The surface that concerns us is a patch of beta strands and loops, bordered by a helix, where aromatic side chains lie among charged ones. It belongs to a cupin domain-containing protein from Candidatus Kryptonia, and our binder is a helical miniprotein of 88 residues.

Target sequence: MKLTRWDKSYKPDVEELKNILRSEGMTPYIWMDEPGTYYGNHSHAFDEVRWVVSGKMRYGVNNEEFVLGPGDRLDLPAGTIHWARVEGDEPVVYLCASK

Starting binder: GPTRAELQQAKFEFREALLEDDLDRAIEVLEDLLKKAKNERNKEVIRFIIELLKKAKKTEDKEERRKIMMSVLEEFNMVAVKMFKEAN

All the structures and effects we discuss come from computation, and none was measured in an experiment. Each candidate is built from, and compared with, the best design so far, which we call the parent sequence. Changes are always in the binder.

## Candidate 1

We begin with Lys11Gln, Leu18Phe and Glu20Asp, all in the first helix. The starting binder cannot be placed reliably on the target, so we cannot say what these residues touch.

Predicted affinity is lower, and the parent sequence stays. The candidate's placement is just as uncertain, which leaves no contacts to explain the difference.

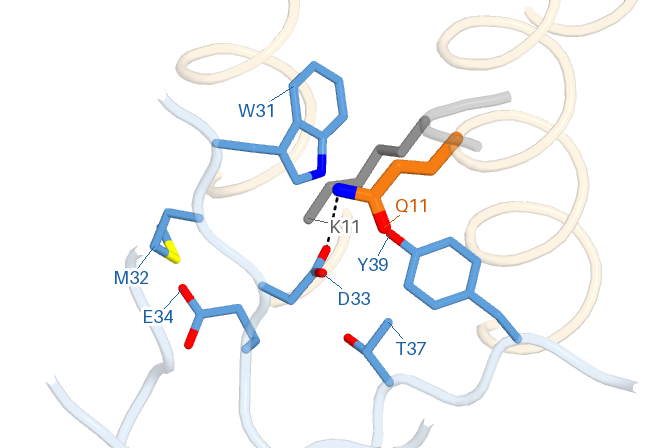
Lys11Gln near the target's Trp31, Asp33 and Glu34, with the old side chain gray, the new one orange and target residues blue, as in all the close-ups. Only one of the repeated predictions is pictured each time, with dashes for its possible hydrogen bonds; the text follows the consensus of the predictions, so the two can differ.

## Candidate 2

Arg66Glu reverses a charge in the fourth helix, where the arginine has no known partner.

The modelled interface improves, and this becomes the parent sequence. The binder now has a credible position, with Glu66 forming a salt bridge to the target's Arg22. A plausible reading is that an acid suits a neighborhood where arginine would meet another positive charge.

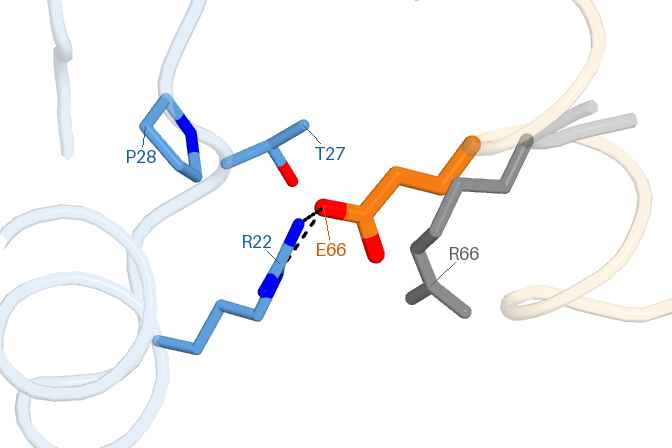
Arg66Glu with the target's Arg22, Thr27 and Pro28.

## Candidate 3

Phe14Tyr adds a hydroxyl to a first-helix ring that rests against the target's Trp31.

This candidate is predicted to bind more weakly and is set aside. Tyrosine still meets Trp31, but the binder's Asn77 loses its hydrogen bond to the backbone of target Ile30. Perhaps accommodating the hydroxyl nudges the binder slightly.

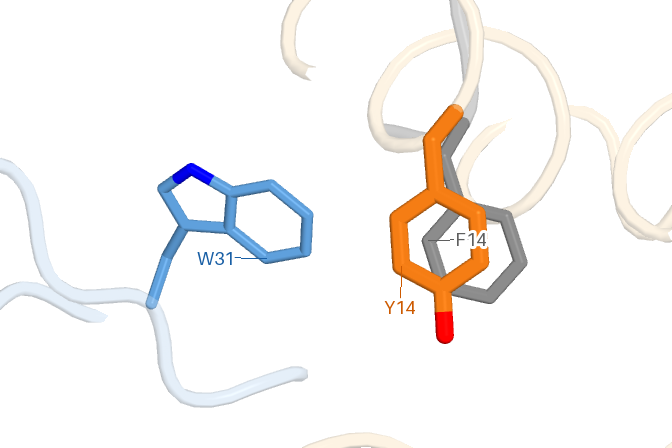
Phe14Tyr beside the target's Trp31.

## Candidate 4

Next comes Arg15Trp, one position along. The arginine lies against the target's Trp31 and Tyr39 and hydrogen-bonds to Tyr94, while sitting close to the like charge of Arg50.

Predicted affinity is much lower, so we keep the parent sequence. The binder no longer has a dependable placement. Whatever repulsion from Arg50 is relieved, a rigid indole apparently cannot replace a long, flexible side chain that both lies along rings and donates hydrogen bonds.

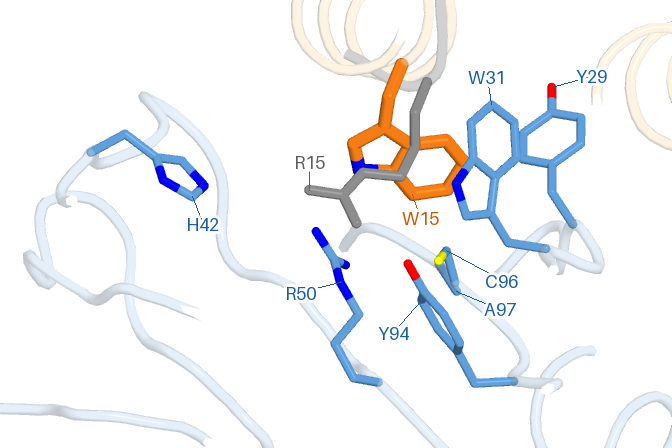
Arg15Trp among the target's Tyr29, Trp31, Arg50 and Tyr94.

## Candidate 5

Here Arg15Tyr comes with Glu16Ala and Phe76Ile. Arg15 holds the contacts we just saw. Glu16 touches and hydrogen-bonds to the target's His44, and Phe76, in the fourth helix, leans on target Trp31.

The modelled interface deteriorates sharply, and the changes are dropped. Again the model cannot settle on a binding position. Losing the arginine may be enough, but a polar partner and an aromatic contact go with it, so we cannot divide the blame.

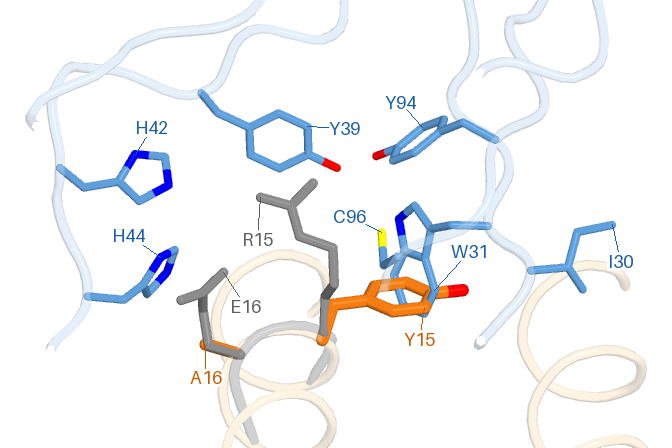
Arg15Tyr and Glu16Ala laid onto the parent's pose, near the target's Trp31, Tyr39, His44 and Tyr94.

## Candidate 6

Arg15Asn puts a short amide where arginine reaches the target's Trp31, Tyr39 and Tyr94. Alongside it, Met69Val shortens a fourth-helix residue that only grazes target Tyr29.

Together they are expected to reduce affinity greatly, and neither is kept. No reliable pose remains. Asparagine is polar but probably too short to do the arginine's job, although the valine may also contribute.

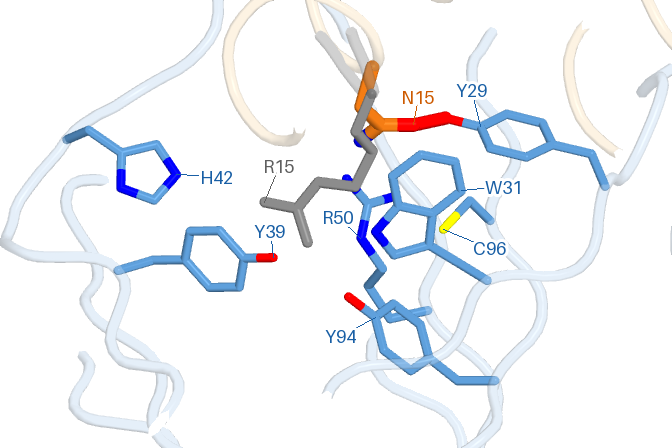
Arg15Asn with the target's Trp31, Tyr39, Arg50 and Tyr94.

## Candidate 7

Asn77Ser and Val81Tyr sit a turn apart on the fourth helix. Asn77 hydrogen-bonds to the backbone of the target's Ile30 and Met32, and Val81 touches Met32.

This design is predicted to bind much more tightly, and it becomes the parent sequence. Ser77 keeps the bond to Met32 and fits against Trp31, while Tyr81 spreads across Met32, Glu34 and Pro91.

Other contacts rearrange too. The binder's Lys11 and Met70 gain contact with target Trp31 and Thr27, respectively, and Arg15 trades its packing against Tyr39 for Tyr29. Binder Phe12 leaves target His42, and Phe14 leaves Trp31. The small serine may let the helix settle against the strand while tyrosine covers more surface, but the gain belongs to the pair.

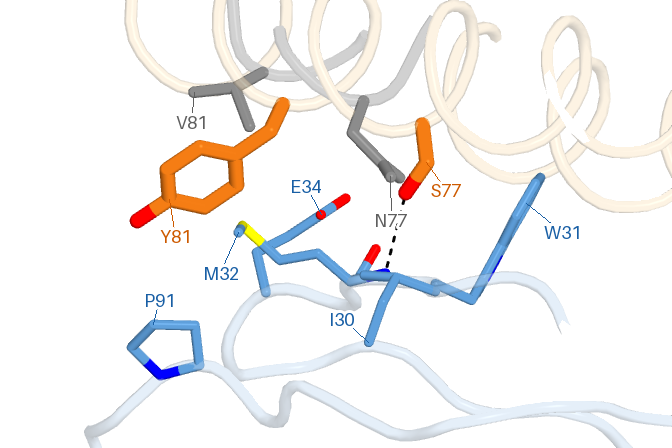
Asn77Ser and Val81Tyr along the target's Ile30, Trp31, Met32, Glu34 and Pro91.

## Candidate 8

Glu66Arg restores the original residue, and Glu74Asp shortens another fourth-helix acid. Glu66 now touches and hydrogen-bonds to the target's Thr27. Glu74 forms a salt bridge with target Lys18, lies against Tyr29 and Ile30, and hydrogen-bonds to the Ile30 backbone.

Predicted affinity falls steeply, and the parent sequence stands. Yet Arg66 bonds to Thr27 and the Ser98 backbone and touches Lys99, while Asp74 keeps its polar links. Packing is lost between Asp74 and Ile30, and between binder Tyr81 and target Pro91, although binder Phe76 gains Trp31. A looser fit or the returning positive charge could be responsible.

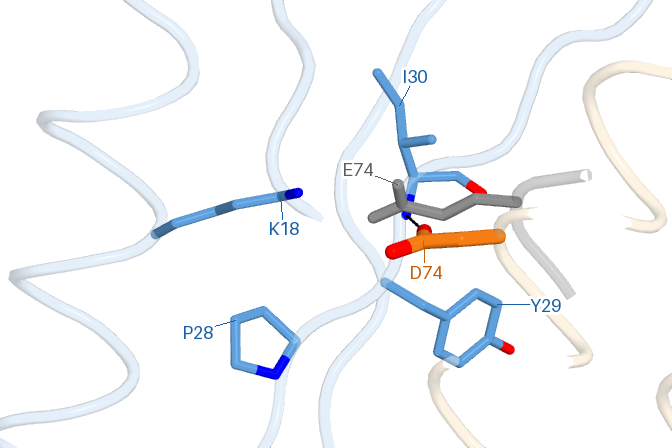
Glu74Asp with the target's Lys18, Tyr29 and Ile30.

## Candidate 9

Now we take Arg15Phe, Leu73Ala and Tyr81Phe. Arg15 and the fourth helix's Leu73 both contact the target's Tyr29 and Trp31, with Arg15 also bonding to Tyr94. Tyr81 covers Met32, Glu34 and Pro91.

The candidate is predicted to bind far more weakly and goes no further. Its position on the target becomes uncertain. Removing the arginine and trimming the leucine probably undermines the same aromatic patch from both helices. We learn nothing separate about the hydroxyl of Tyr81.

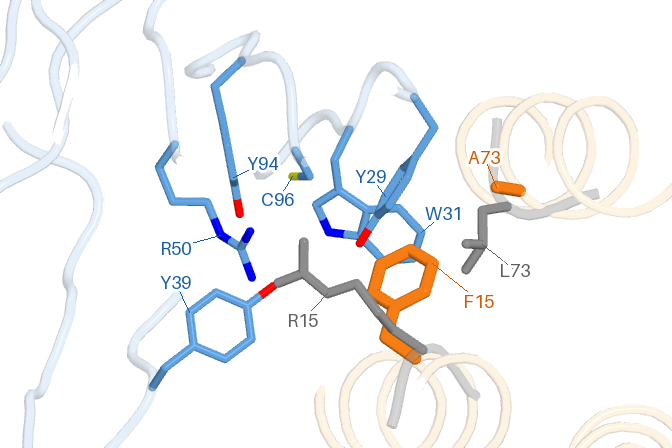
Arg15Phe and Leu73Ala laid onto the parent's pose, by the target's Tyr29, Trp31 and Tyr94.

## Candidate 10

Arg15Gln, on its own, places a neutral, fairly long polar side chain where arginine meets the target's Tyr29, Trp31 and Tyr94.

The change is expected to reduce affinity severely, so arginine stays. The model again loses track of where the binder sits. Hydrogen-bonding ability alone seems insufficient, which points to arginine's reach and its flat, charged tip, well suited to aromatic neighbors.

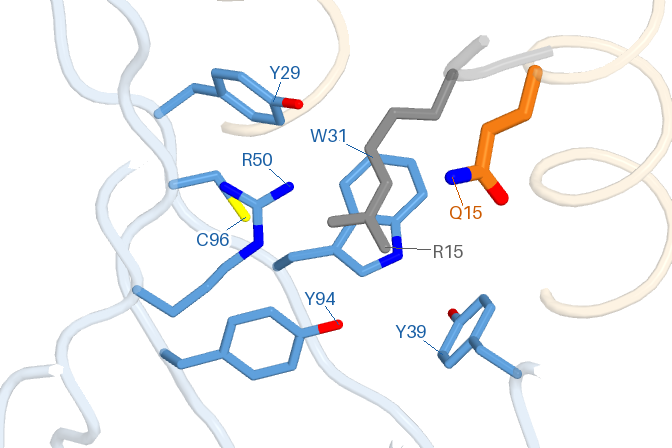
Arg15Gln among the target's Tyr29, Trp31, Arg50 and Tyr94.

## Candidate 11

Ala10Val lies in the first helix, and Arg41Lys and Phe48Lys in the third. None of the original residues is in steady contact with the target.

Predicted affinity is essentially unchanged, and we stay with the parent sequence. The replacements also remain clear of the target. Binder Glu66 loses its bond to Thr27 and Glu74 its packing with Tyr29, apparently at little cost.

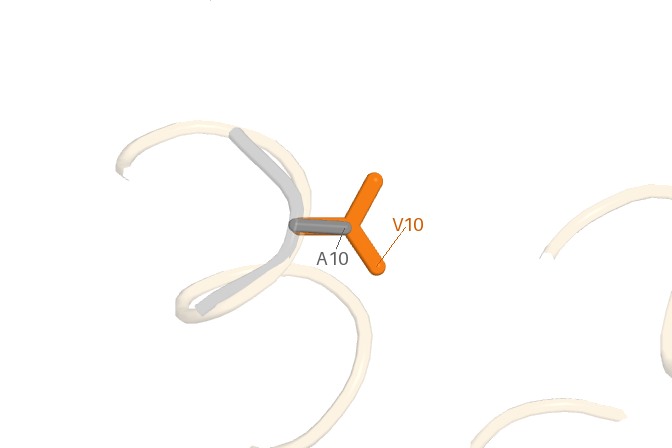
Ala10Val, with no target residue close enough to draw.

## Candidate 12

Phe12Pro replaces a first-helix ring that sits against the target's Tyr39.

The modelled interface is about as good as before, and the change is not adopted. Proline still touches Tyr39. Binder Glu16 loses its bond to His44 and Leu19 its contact with Phe46, while Phe76 gains Trp31. Proline often disrupts helices, so this tolerance is notable, and it suggests that an aromatic ring is dispensable here.

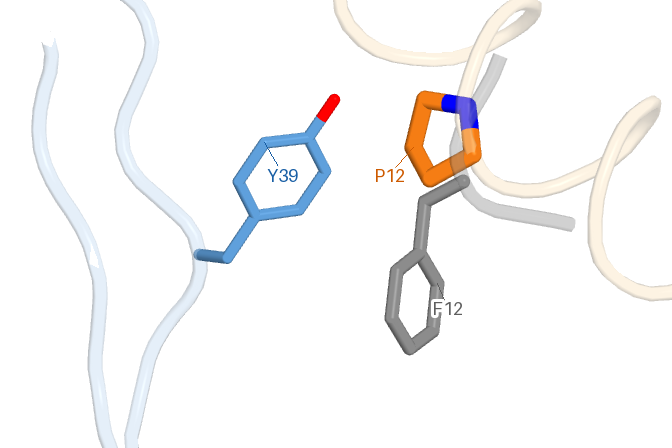
Phe12Pro beside the target's Tyr39.

## Candidate 13

Glu16Asp and Leu73Val each remove a carbon. Glu16 touches and hydrogen-bonds to the target's His44, and Leu73 nestles against Tyr29 and Trp31.

Predicted affinity is far lower, and both are discarded. Asp16 keeps the hydrogen bond without the packing, and Val73 still meets both rings. Elsewhere, binder Lys11 slips off Trp31, Arg15 moves from Tyr29 toward Cys96, and Glu66 loses its bond to Thr27, though Phe12 and Leu18 pick up contacts. Shorter side chains may seat the helices differently, but neither change is tested alone.

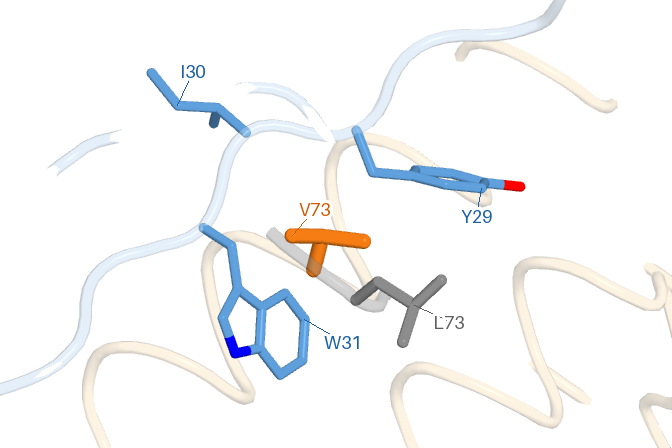
Leu73Val with the target's Tyr29, Ile30 and Trp31.

## Candidate 14

Glu74Lys reverses the charge that pairs with the target's Lys18, at a residue also contacting Tyr29 and Ile30. Further along the fourth helix, Phe84Met replaces a ring lying against target Glu34.

The modelled interface deteriorates badly, leaving the parent sequence in place. Lys74 makes no lasting contact, Met84 only brushes Glu34, and the whole binder shifts, pulling its Lys11 away from Trp31 and the Met32 backbone. Repulsion from Lys18 is a likely cause, though the methionine may share responsibility.

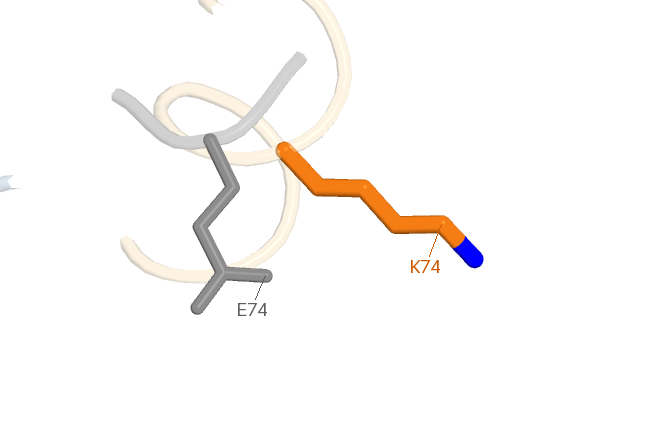
Glu74Lys with the parent laid onto the candidate's pose, and no target residue close enough to draw.

## Candidate 15

Gln8Tyr, Lys11His and Arg15Leu run along one face of the first helix. Gln8 hydrogen-bonds to the target's Glu34 and Thr37. Lys11 touches Trp31, bonds to the Met32 backbone and forms salt bridges with Asp33 and Glu34. Arg15 meets Tyr29, Trp31 and Tyr94.

This combination is expected to reduce affinity drastically and is not carried forward. No trustworthy pose survives. Histidine probably lacks the reach and charge for the acidic loop, but losing the arginine could account for the result by itself.

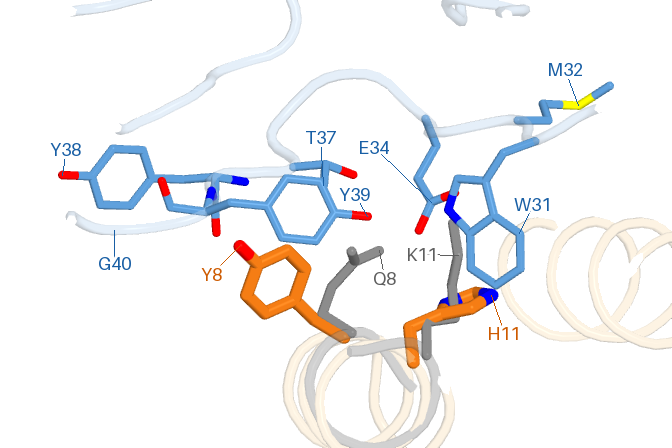
Gln8Tyr and Lys11His laid onto the parent's pose, near the target's Trp31, Met32, Glu34 and Thr37.

## Candidate 16

Ala10Val returns, now with Leu18Val in the first helix and Asn42His in the third. None of these positions has a steady partner on the target.

The candidate is predicted to bind more tightly, and all three changes enter the parent sequence. The new residues make no steady contact either, and binder Glu74 loses its packing with target Tyr29. The contacts do not explain this gain; an indirect effect through the binder's own fold is possible.

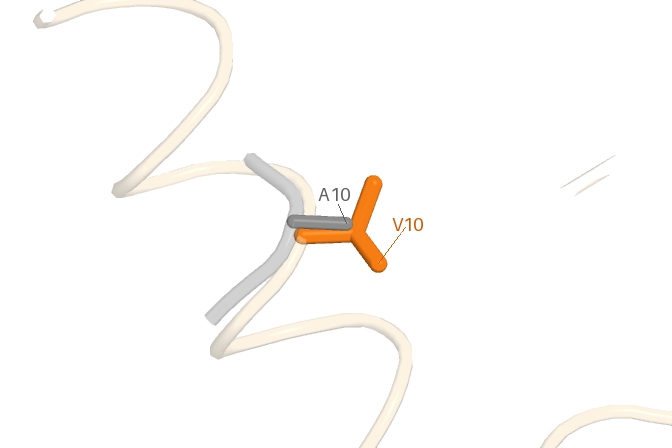
Ala10Val, with no target residue within drawing range.

## Candidate 17

Phe84Trp enlarges the fourth-helix ring that rests on the target's Glu34.

Predicted affinity holds roughly level, so phenylalanine stays. Tryptophan reaches Pro35 as well, and binder Leu19 and Glu74 gain contact with target Tyr29. Meanwhile Leu19 leaves Phe46 and Glu16 loses its bond to His44, so gains and losses may cancel.

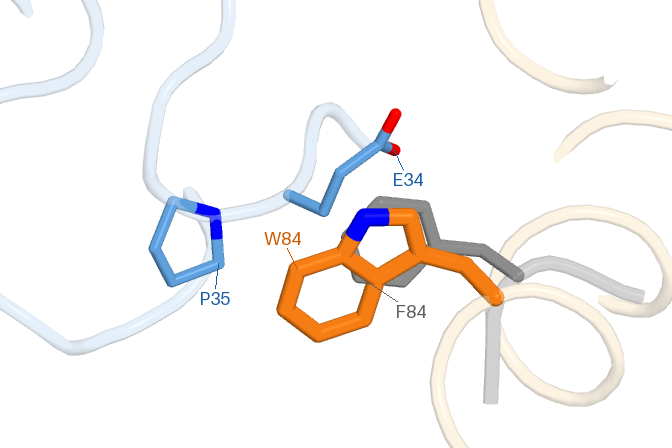
Phe84Trp with the target's Glu34 and Pro35.

## Candidate 18

Phe14Val in the first helix comes with Thr59Ala in a loop and Lys85Leu in the fourth helix. None of these residues steadily touches the target in the parent sequence.

The modelled interface neither improves nor deteriorates appreciably, and the changes are left out. The replacements make no steady contact either. Phe14 lost its hold on target Trp31 in candidate 7, which may be why its ring can now be spared.

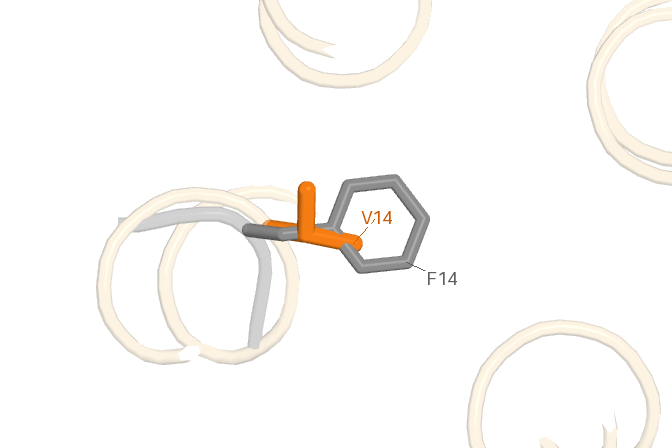
Phe14Val, with no target residue near enough to show.

## What this target wants

The best design is candidate 16, which carries Ala10Val, Leu18Val, Asn42His, Arg66Glu, Asn77Ser and Val81Tyr. It has a confidently modelled interface, and its predicted affinity is far higher than that of the starting binder.

Final binder: GPTRAELQQVKFEFREAVLEDDLDRAIEVLEDLLKKAKNERHKEVIRFIIELLKKAKKTEDKEEREKIMMSVLEEFSMVAYKMFKEAN

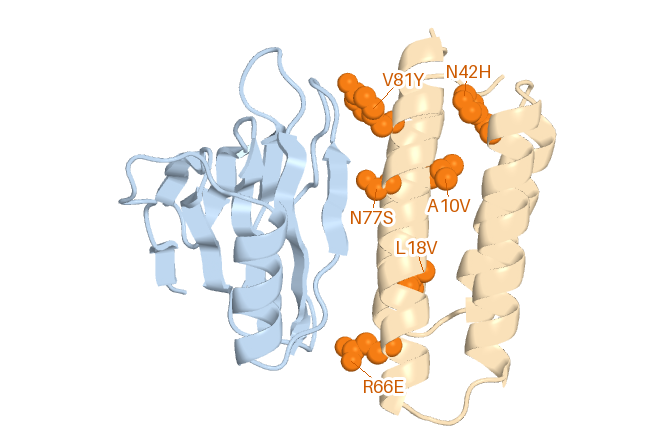
The final complex, with the target pale blue, the binder pale orange and side chains that differ from the start as orange spheres.

The predictions favor two helices converging on the target's Tyr29 and Trp31. On the binder's first helix, the clearest preference is arginine at 15, lying against both rings and hydrogen-bonding to Tyr39 and Tyr94, despite the nearby Arg50. The model also places a long positive side chain at 11 by target Asp33 and Glu34, a glutamate at 16 by His44, and hydrophobic residues at 12 and 19 by Tyr39 and Phe46.

On the fourth helix, the predictions favor an acid at 66, leucine at 73 against the central rings, and glutamate at 74 to reach target Lys18 and the Ile30 backbone. They favor a small serine at 77 paired with a broad tyrosine at 81 over Met32 and Pro91. Met70 adds packing against Thr27 and Tyr29, and either phenylalanine or tryptophan serves at 84.

Above all, the predictions argue against replacing the binder's Arg15. They also discourage a positive charge at 66 and, on the evidence of combined changes, a positive charge at 74 or shorter side chains at 16, 73 and 74.